The target was a bacterial phosphoheptose isomerase, with the sequence: MTLPYFRRVADVLPNIPAGPVQDIIQVMQDARAHGRRIFMFGNGGSAANASHIVNDLVKSIVHPDRPRFKVFCLADNTALLTAYANDVSYDEVFAAPLAALAEPGDIAFALSGSGNSPNVLRGMETARDLGLTRIGLTGRDGGRLAALCDIAVIVPTDSMQIIEDAHLVILHAMFLALLEE

The starting design was a 69-residue minibinder: DRERARFMLRYRMRDLAQTVGIVLAYRAARAEGRSSKDADKELERYIELVRYDLERLRKAFREFREALR

A model of the two together, with the target as the first chain:
Amino acid sequence: MTLPYFRRVADVLPNIPAGPVQDIIQVMQDARAHGRRIFMFGNGGSAANASHIVNDLVKSIVHPDRPRFKVFCLADNTALLTAYANDVSYDEVFAAPLAALAEPGDIAFALSGSGNSPNVLRGMETARDLGLTRIGLTGRDGGRLAALCDIAVIVPTDSMQIIEDAHLVILHAMFLALLEE
Amino acid sequence: DRERARFMLRYRMRDLAQTVGIVLAYRAARAEGRSSKDADKELERYIELVRYDLERLRKAFREFREALR
Repeated sequence: MTLPYFRRVADVLPNIPAGPVQDIIQVMQDARAHGRRIFMFGNGGSAANASHIVNDLVKSIVHPDRPRFKVFCLADNTALLTAYANDVSYDEVFAAPLAALAEPGDIAFALSGSGNSPNVLRGMETARDLGLTRIGLTGRDGGRLAALCDIAVIVPTDSMQIIEDAHLVILHAMFLALLEE
Repeated sequence: DRERARFMLRYRMRDLAQTVGIVLAYRAARAEGRSSKDADKELERYIELVRYDLERLRKAFREFREALR
């Protein structure tokens, strides 16, 4: 006997497309090899997932013969987040630091269950204008975010909780693949 | 998927072009007498990165050709 939620999550996971996830792994390998920076961002639970995976990629992947990952979560600096929210707009809290920090060829990696959060969309529009490779984890129908990404993984469910859990599963699968490379 | 394969092929071509450009810049600097031990070591690293980019480009090209069939 299992909790209904556990069953619901288990039913969604096989529907996550492997191809785009494998493409993300390849782009991340190339970012490491070329010394590119990876800027991750999202709201709420997505911000937590982004912040969490920075630890896995930066701290836990150490290989003496390979470069290190340069991964940042744009939600982690609360001073910067609140300053942009207060002085400019909450819609710009990811776009503004991207414009200040990123260089062409860097990676923008957004997480948004709906794919329609204004600050995430603004961040990805800015990433496109800066010449960044754009990766997105979404849910539902992918939202407007999916169309802004070079690679998008859409978790096909309306449940925000399942989407957020599935995003972390994807991120850990990515982490494990990158650890072994 | 054809569009995914096309994106990966273009992405690998960009990487190779960038890395070759860096190698050529180091060679131009050396021809002008601006080399050093550190610069020579970096050149060696970028030559290895060209090999990495070529391997990945060959793979992306095969996958793109398969997607066209």

The site centered on a helical stretch of the target running from Gly19 to His34, with acidic Asp23 and Asp30 along its face. Beside it lay Arg36, Thr133, Asp150 and Ile151, and a loop bearing Pro104 and Gly105. The binder met this surface with two helices, the first contributing most of the contacts. The effects described here are plausible but untested, since structures and outcomes alike were computed rather than measured. Each mutant was compared with the parent, meaning the best design up to that point.

## Mutant 1: positions 7 and 18

Changing Phe7 to Tyr and Gln18 to Glu, both in the binder's first helix, was computed to be strongly unfavorable. In the parent, Phe7 lay against target Asp150 and Ile151, and Gln18 formed a hydrogen bond with target Arg36. The mutant could not be placed reliably. An added hydroxyl may have suited the Phe7 site poorly, but the two mutations could not be separated.

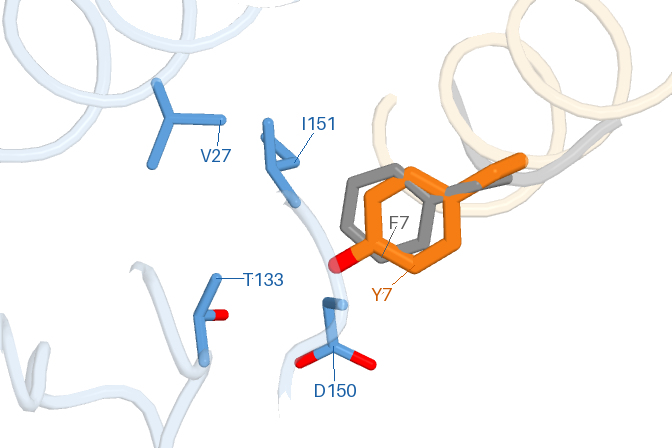
Phe7 to Tyr near target Val27, Thr133, Asp150 and Ile151, with the old side chain gray, the new one orange and target residues blue. Throughout, dashed lines are the polar contacts of just the one model drawn; the discussion ignores those that don't recur across predictions.

## Mutant 2: positions 15 and 24

Asp15 to Val with Leu24 to Arg was computed to be favorable. Asp15, in the first helix, had formed a salt bridge with target Arg36 but also sat near the like charge of target Asp30. Valine gave up the bridge, removed the repulsion and still rested on target His34. Binder Tyr11 switched its hydrogen bond from Arg36 to Asp30 and left target Thr133, while binder Thr19 gained a hydrogen bond to His34.

Position 24 made no lasting contact in either form, so charge relief was the likelier explanation, though it was not isolated. This mutant became the parent.

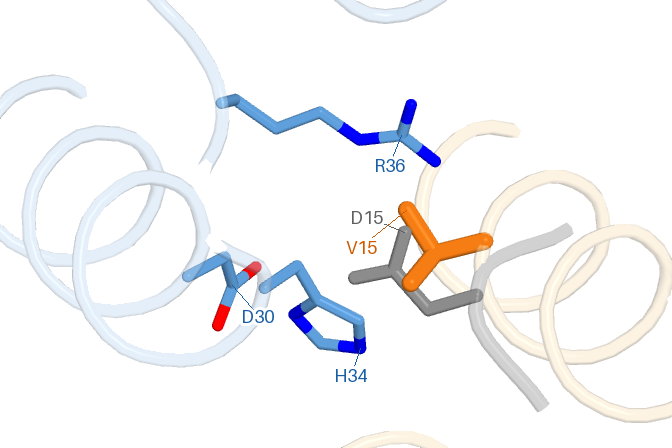
Asp15 to Val beside target Asp30, His34 and Arg36.

## Mutant 3: positions 7, 19 and 52

The combination of Phe7 to His, Thr19 to Leu and Tyr52 to Asn was computed to be unfavorable. The binder adopted a different pose, with Leu19 against target Asp141 and Ile154, where Thr19 had bonded to His34. His7 and Asn52 made no stable contact. Tyr52, on the second helix, had bonded to target Asp30 and covered Ala33 and His34, so exchanging two large aromatic residues for smaller polar ones may have loosened the original arrangement.

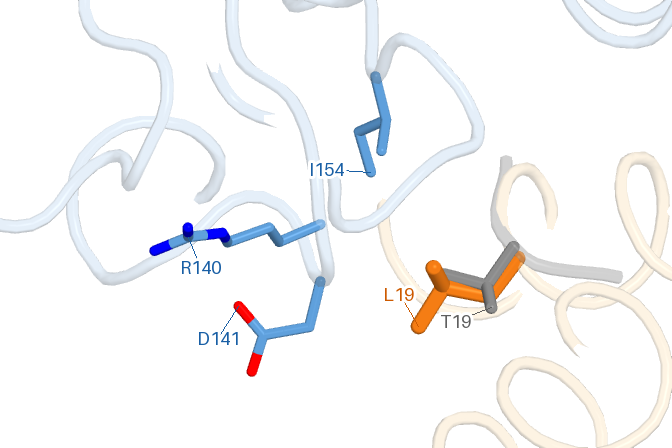
Thr19 to Leu near target Arg140, Asp141 and Ile154, with the old binder laid onto the new pose.

## Mutant 4: positions 32 and 38

Replacing Glu32 and Asp38 with Ala was computed to be essentially neutral. Neither binder position, one in each helix, engaged the target before or after, which probably explained why their charges were dispensable. The parent was retained.

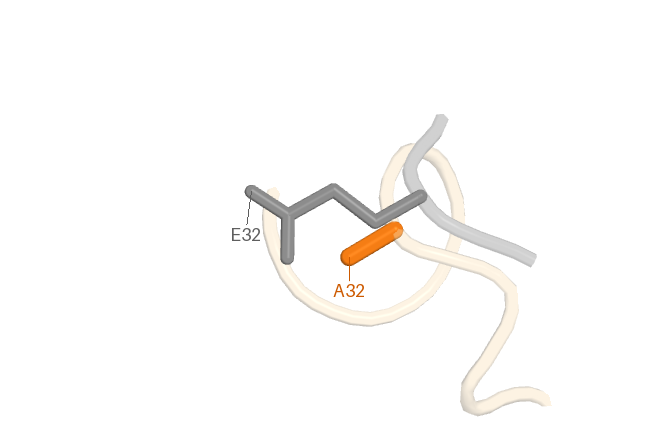
Glu32 to Ala, with no target residue close enough to be drawn.

## Mutant 5: position 49

On its own, Leu49 to Phe was computed to be strongly unfavorable. Leu49 extended from the second helix onto target Ala33 and His34, and with phenylalanine there, no dependable complex emerged. Both residues are hydrophobic, so the difference probably lay in size and shape: a broad, rigid ring cannot always substitute for a branched chain.

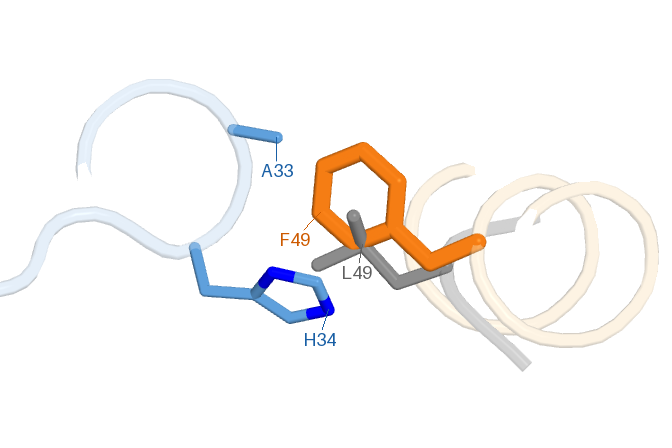
Leu49 to Phe beside target Ala33 and His34.

## Mutant 6: positions 18 and 49

Pairing Gln18 to Val with Leu49 to Phe was also computed to be strongly unfavorable. Here Phe49 did lie on target Ala33 and His34, while Val18 only grazed Arg36, the glutamine's former hydrogen-bond partner. Binder Tyr11 regained target Thr133 and binder Arg14 formed a salt bridge with Asp150, but binder Arg4 slipped off Pro20 and Thr19 lost its bond to His34. The ring could evidently be accommodated, perhaps at the expense of the fit elsewhere.

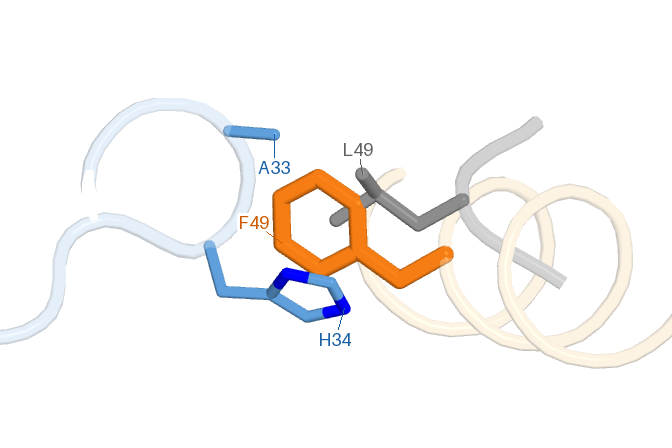
Leu49 to Phe in the double mutant, beside target Ala33 and His34.

## Mutant 7: positions 4 and 11

Arg4 to Ala together with Tyr11 to Arg was computed to be highly unfavorable, and the binder's position became uncertain. Arg4 had formed a salt bridge with target Asp23, bonded to the backbone of Gly19 and lain along Gly19 and Pro20, roles beyond a methyl group's reach. Tyr11 had covered target Val27 and Asp30 while bonding to the latter. Arginine might pair with that acid, but would probably replace the ring's packing poorly.

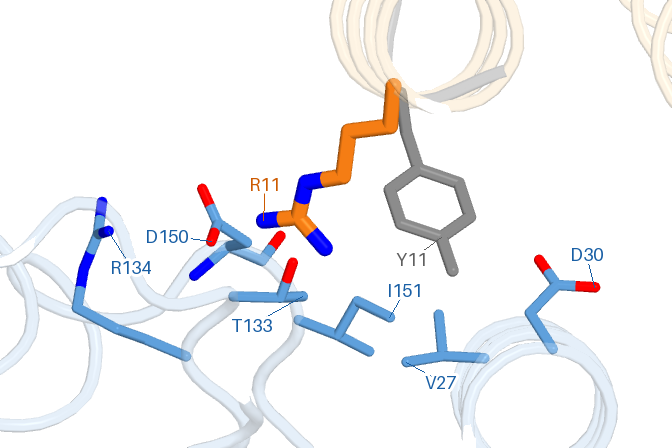
Tyr11 to Arg near target Val27, Asp30 and Thr133, with the mutant laid onto the parent's pose.

## Mutant 8: positions 18, 49 and 59

A mutant carrying Gln18 to Val, Leu49 to Phe and Lys59 to Ala was computed to be strongly unfavorable. No reliable docking was found. Lys59, in the second helix, had no persistent target partner, and removing it did not offset the other two mutations.

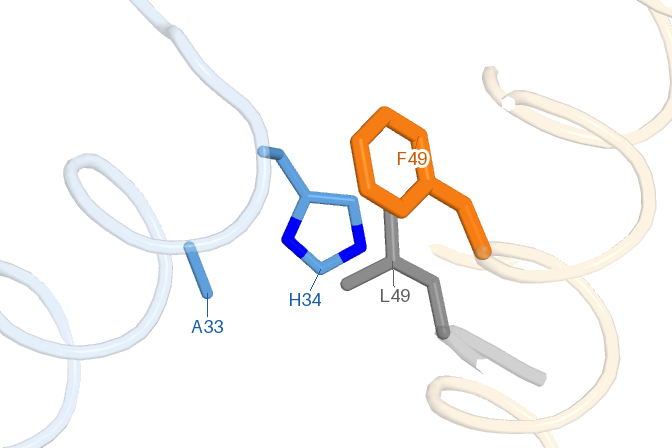
Leu49 to Phe in the Ala59 mutant, beside target Ala33 and His34.

## Mutant 9: positions 13, 18 and 49

Met13 to Gln, combined with Gln18 to Val and Leu49 to Phe, was likewise computed to be very unfavorable. Met13 belonged to the first helix but did not engage the target. The complex was again poorly defined, and suspicion rested on Phe49, which had been sufficient alone to produce this result.

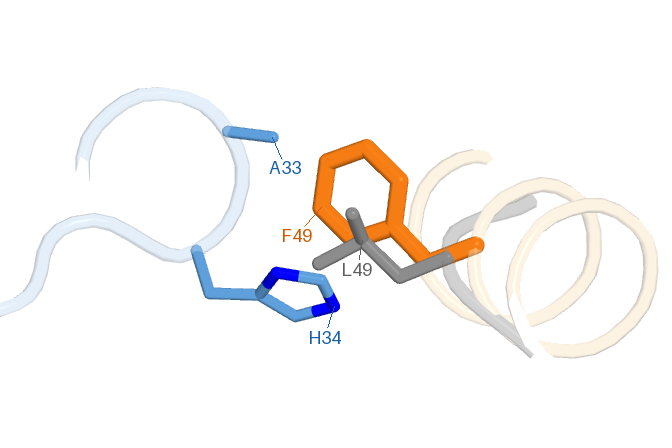
Leu49 to Phe in the Gln13 mutant, beside target Ala33 and His34.

## Mutant 10: positions 49, 52 and 59

Three mutations in the second helix, Leu49 to Ile, Tyr52 to His and Lys59 to Gly, were together computed to be strongly unfavorable. With no trustworthy pose, the causes could only be inferred. Isoleucine branches nearer the backbone and could have fitted target Ala33 and His34 differently, histidine might have fallen short of target Asp30, and glycine tends to destabilize helices.

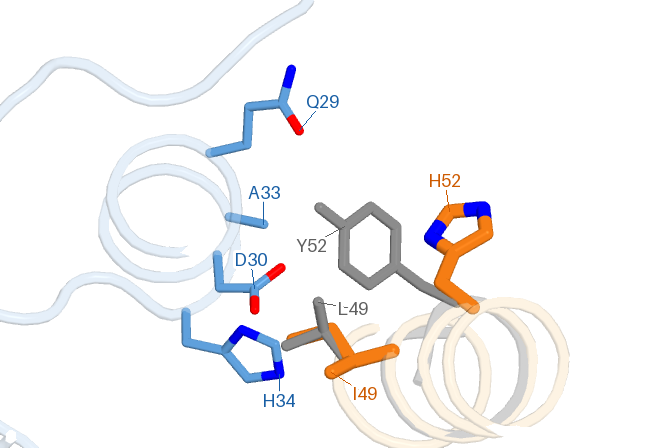
Tyr52 to His and Leu49 to Ile near target Asp30, Ala33 and His34, with the mutant laid onto the parent's pose.

## Mutant 11: positions 4, 7 and 49

The set of Arg4 to Tyr, Phe7 to Met and Leu49 to Arg was computed to be highly unfavorable. It removed the positive charge facing target Asp23 and the ring on Ile151, and introduced a charge where leucine had covered Ala33 and His34. Any of these could have contributed to the loss of a well-defined complex.

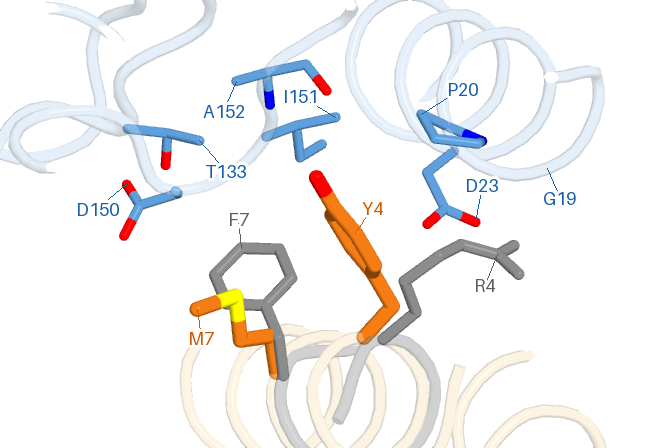
Arg4 to Tyr and Phe7 to Met near target Pro20, Asp23 and Ile151, with the mutant laid onto the parent's pose.

## Mutant 12: positions 12 and 49

Arg12 to Tyr alongside Leu49 to Phe was computed to be strongly unfavorable, leaving the binding mode unresolved. From the first helix, Arg12 had made a hydrogen bond to target Gln26 and a salt bridge with Asp30. Tyrosine cannot form that bridge, but because Phe49 was highly unfavorable alone, the mutant said little about position 12.

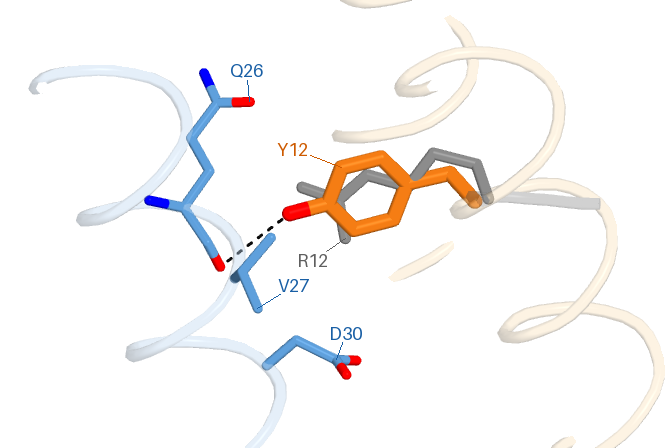
Arg12 to Tyr beside target Gln26, Val27 and Asp30.

## Mutant 13: positions 4, 8 and 12

Changing Arg4 to Thr, Met8 to Lys and Arg12 to Gln was computed to be very unfavorable. These residues occupied successive turns of the first helix, with Met8 lying on target Asp23 and Gln26. The salt bridges to Asp23 and Asp30 were removed together, and the new lysine apparently could not compensate, as the binder found no convincing position.

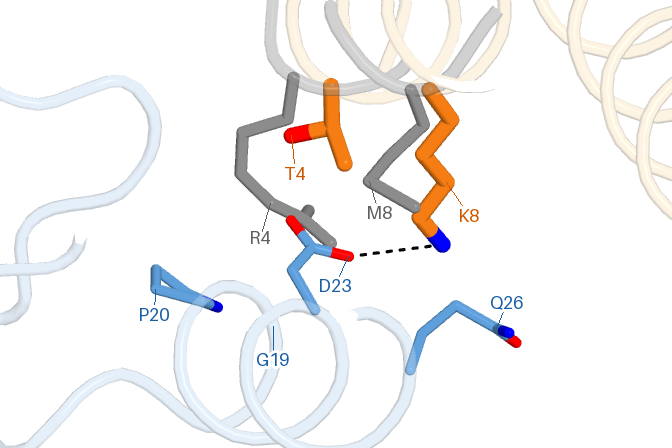
Arg4 to Thr and Met8 to Lys near target Gly19, Pro20, Asp23 and Gln26.

## Mutant 14: positions 8, 12 and 18

Met8 to Arg, Arg12 to Tyr and Gln18 to Val were jointly computed to be favorable. Arg8 formed a salt bridge with target Asp23, which methionine had merely touched. Tyr12 lay against target Asp30 and hydrogen-bonded to it, replacing arginine's links to Asp30 and Gln26. Val18 gave up the bond to target Arg36 and brushed Pro104.

Elsewhere, binder Tyr11 returned to target Thr133, Arg14 paired with target Asp150, and Arg45 bonded to the backbone of target Ala33. Binder Thr19 lost His34, and Tyr52 lost Ala33. Both central acids on the target remained well partnered, a plausible reason for the gain, although no single mutation could be credited. This mutant became the parent.

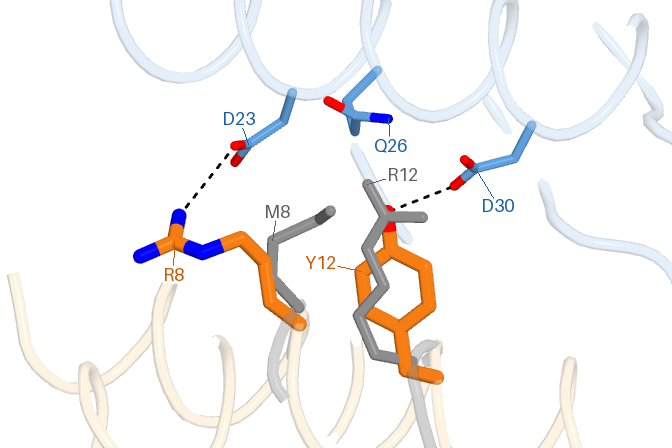
Arg12 to Tyr and Met8 to Arg beside target Asp23, Gln26 and Asp30.

## Mutant 15: positions 53 and 56

Substituting Tyr for both Asp53 and Arg56 was computed to be strongly unfavorable. From the second helix, Asp53 had touched and hydrogen-bonded to target His34, and Arg56 had done the same with Gln26. The mutant could not be positioned with confidence, possibly because two bulky rings could not reproduce the geometry of those bonds. The parent was kept.

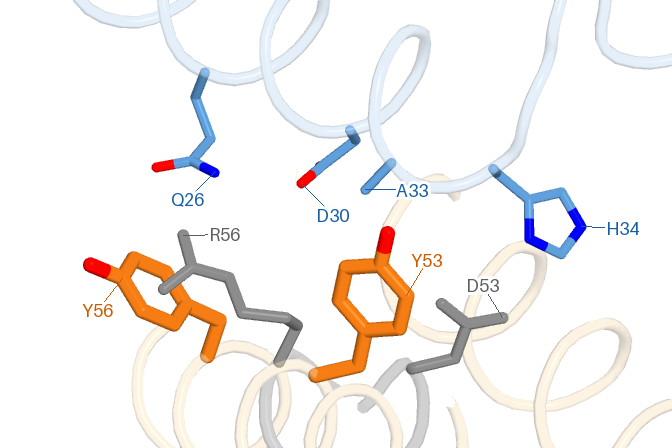
Asp53 to Tyr and Arg56 to Tyr near target Gln26, Asp30, Ala33 and His34.

## Mutant 16: position 46

The single mutation Tyr46 to Gln was computed to be favorable. This second-helix tyrosine had only skimmed target His34 and Arg36, and glutamine made no lasting contact. Binder Val18, however, now settled onto target Pro104 and Gly105. Removing a marginal ring may have let the binder seat better, though the contacts at position 46 did not themselves explain the gain. The mutation was kept.

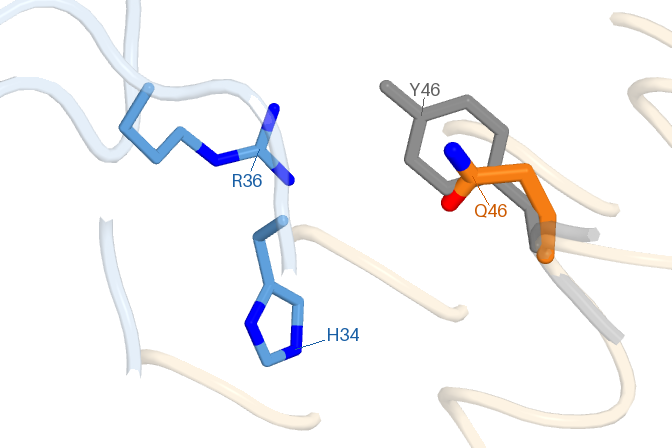
Tyr46 to Gln near target His34 and Arg36.

## The final design and the site's preferences

Mutant 16 was the best design overall, computed to be far more favorable than the start and with a confidently predicted interface. It carried Met8 to Arg, Arg12 to Tyr, Asp15 to Val, Gln18 to Val, Leu24 to Arg and Tyr46 to Gln.

Its sequence was: DRERARFRLRYYMRVLAVTVGIVRAYRAARAEGRSSKDADKELERQIELVRYDLERLRKAFREFREALR

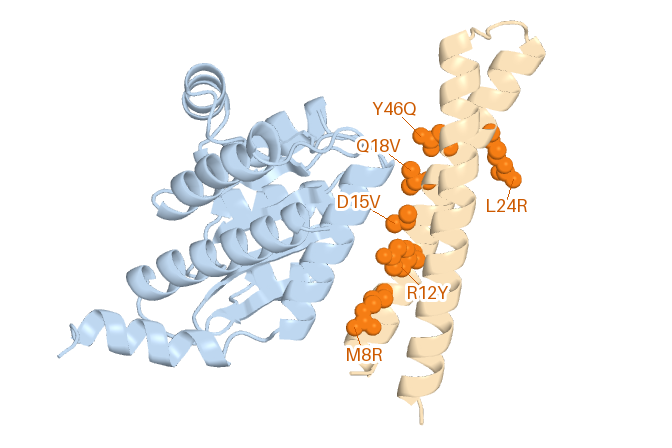
The final complex, with the target pale blue, the binder pale orange and side chains that differ from the start shown as orange spheres.

On the binder's first helix, the predictions favored arginines at positions 4 and 8 facing target Asp23, and tyrosines at 11 and 12 offering both packing and hydrogen bonds to Asp30. They also favored nonpolar residues around this polar center: Phe7 on Ile151, Val15 on His34, and Val18 on Pro104 and Gly105.

On the second helix, they favored Leu49 over target Ala33 and His34, with Tyr52 bonding to Gln26 and Asp30. Hydrogen bonds from binder Arg45 to the Ala33 backbone, Asp53 to His34 and Arg56 to Gln26 completed that side.

The clearest things to avoid, by these predictions, were phenylalanine at position 49 and, less severely, tyrosine at 46. Evidence from combined mutations also argued against an acid at 15 beside target Asp30, the loss of Arg4, Phe7 or Tyr52, and paired rings at 53 and 56.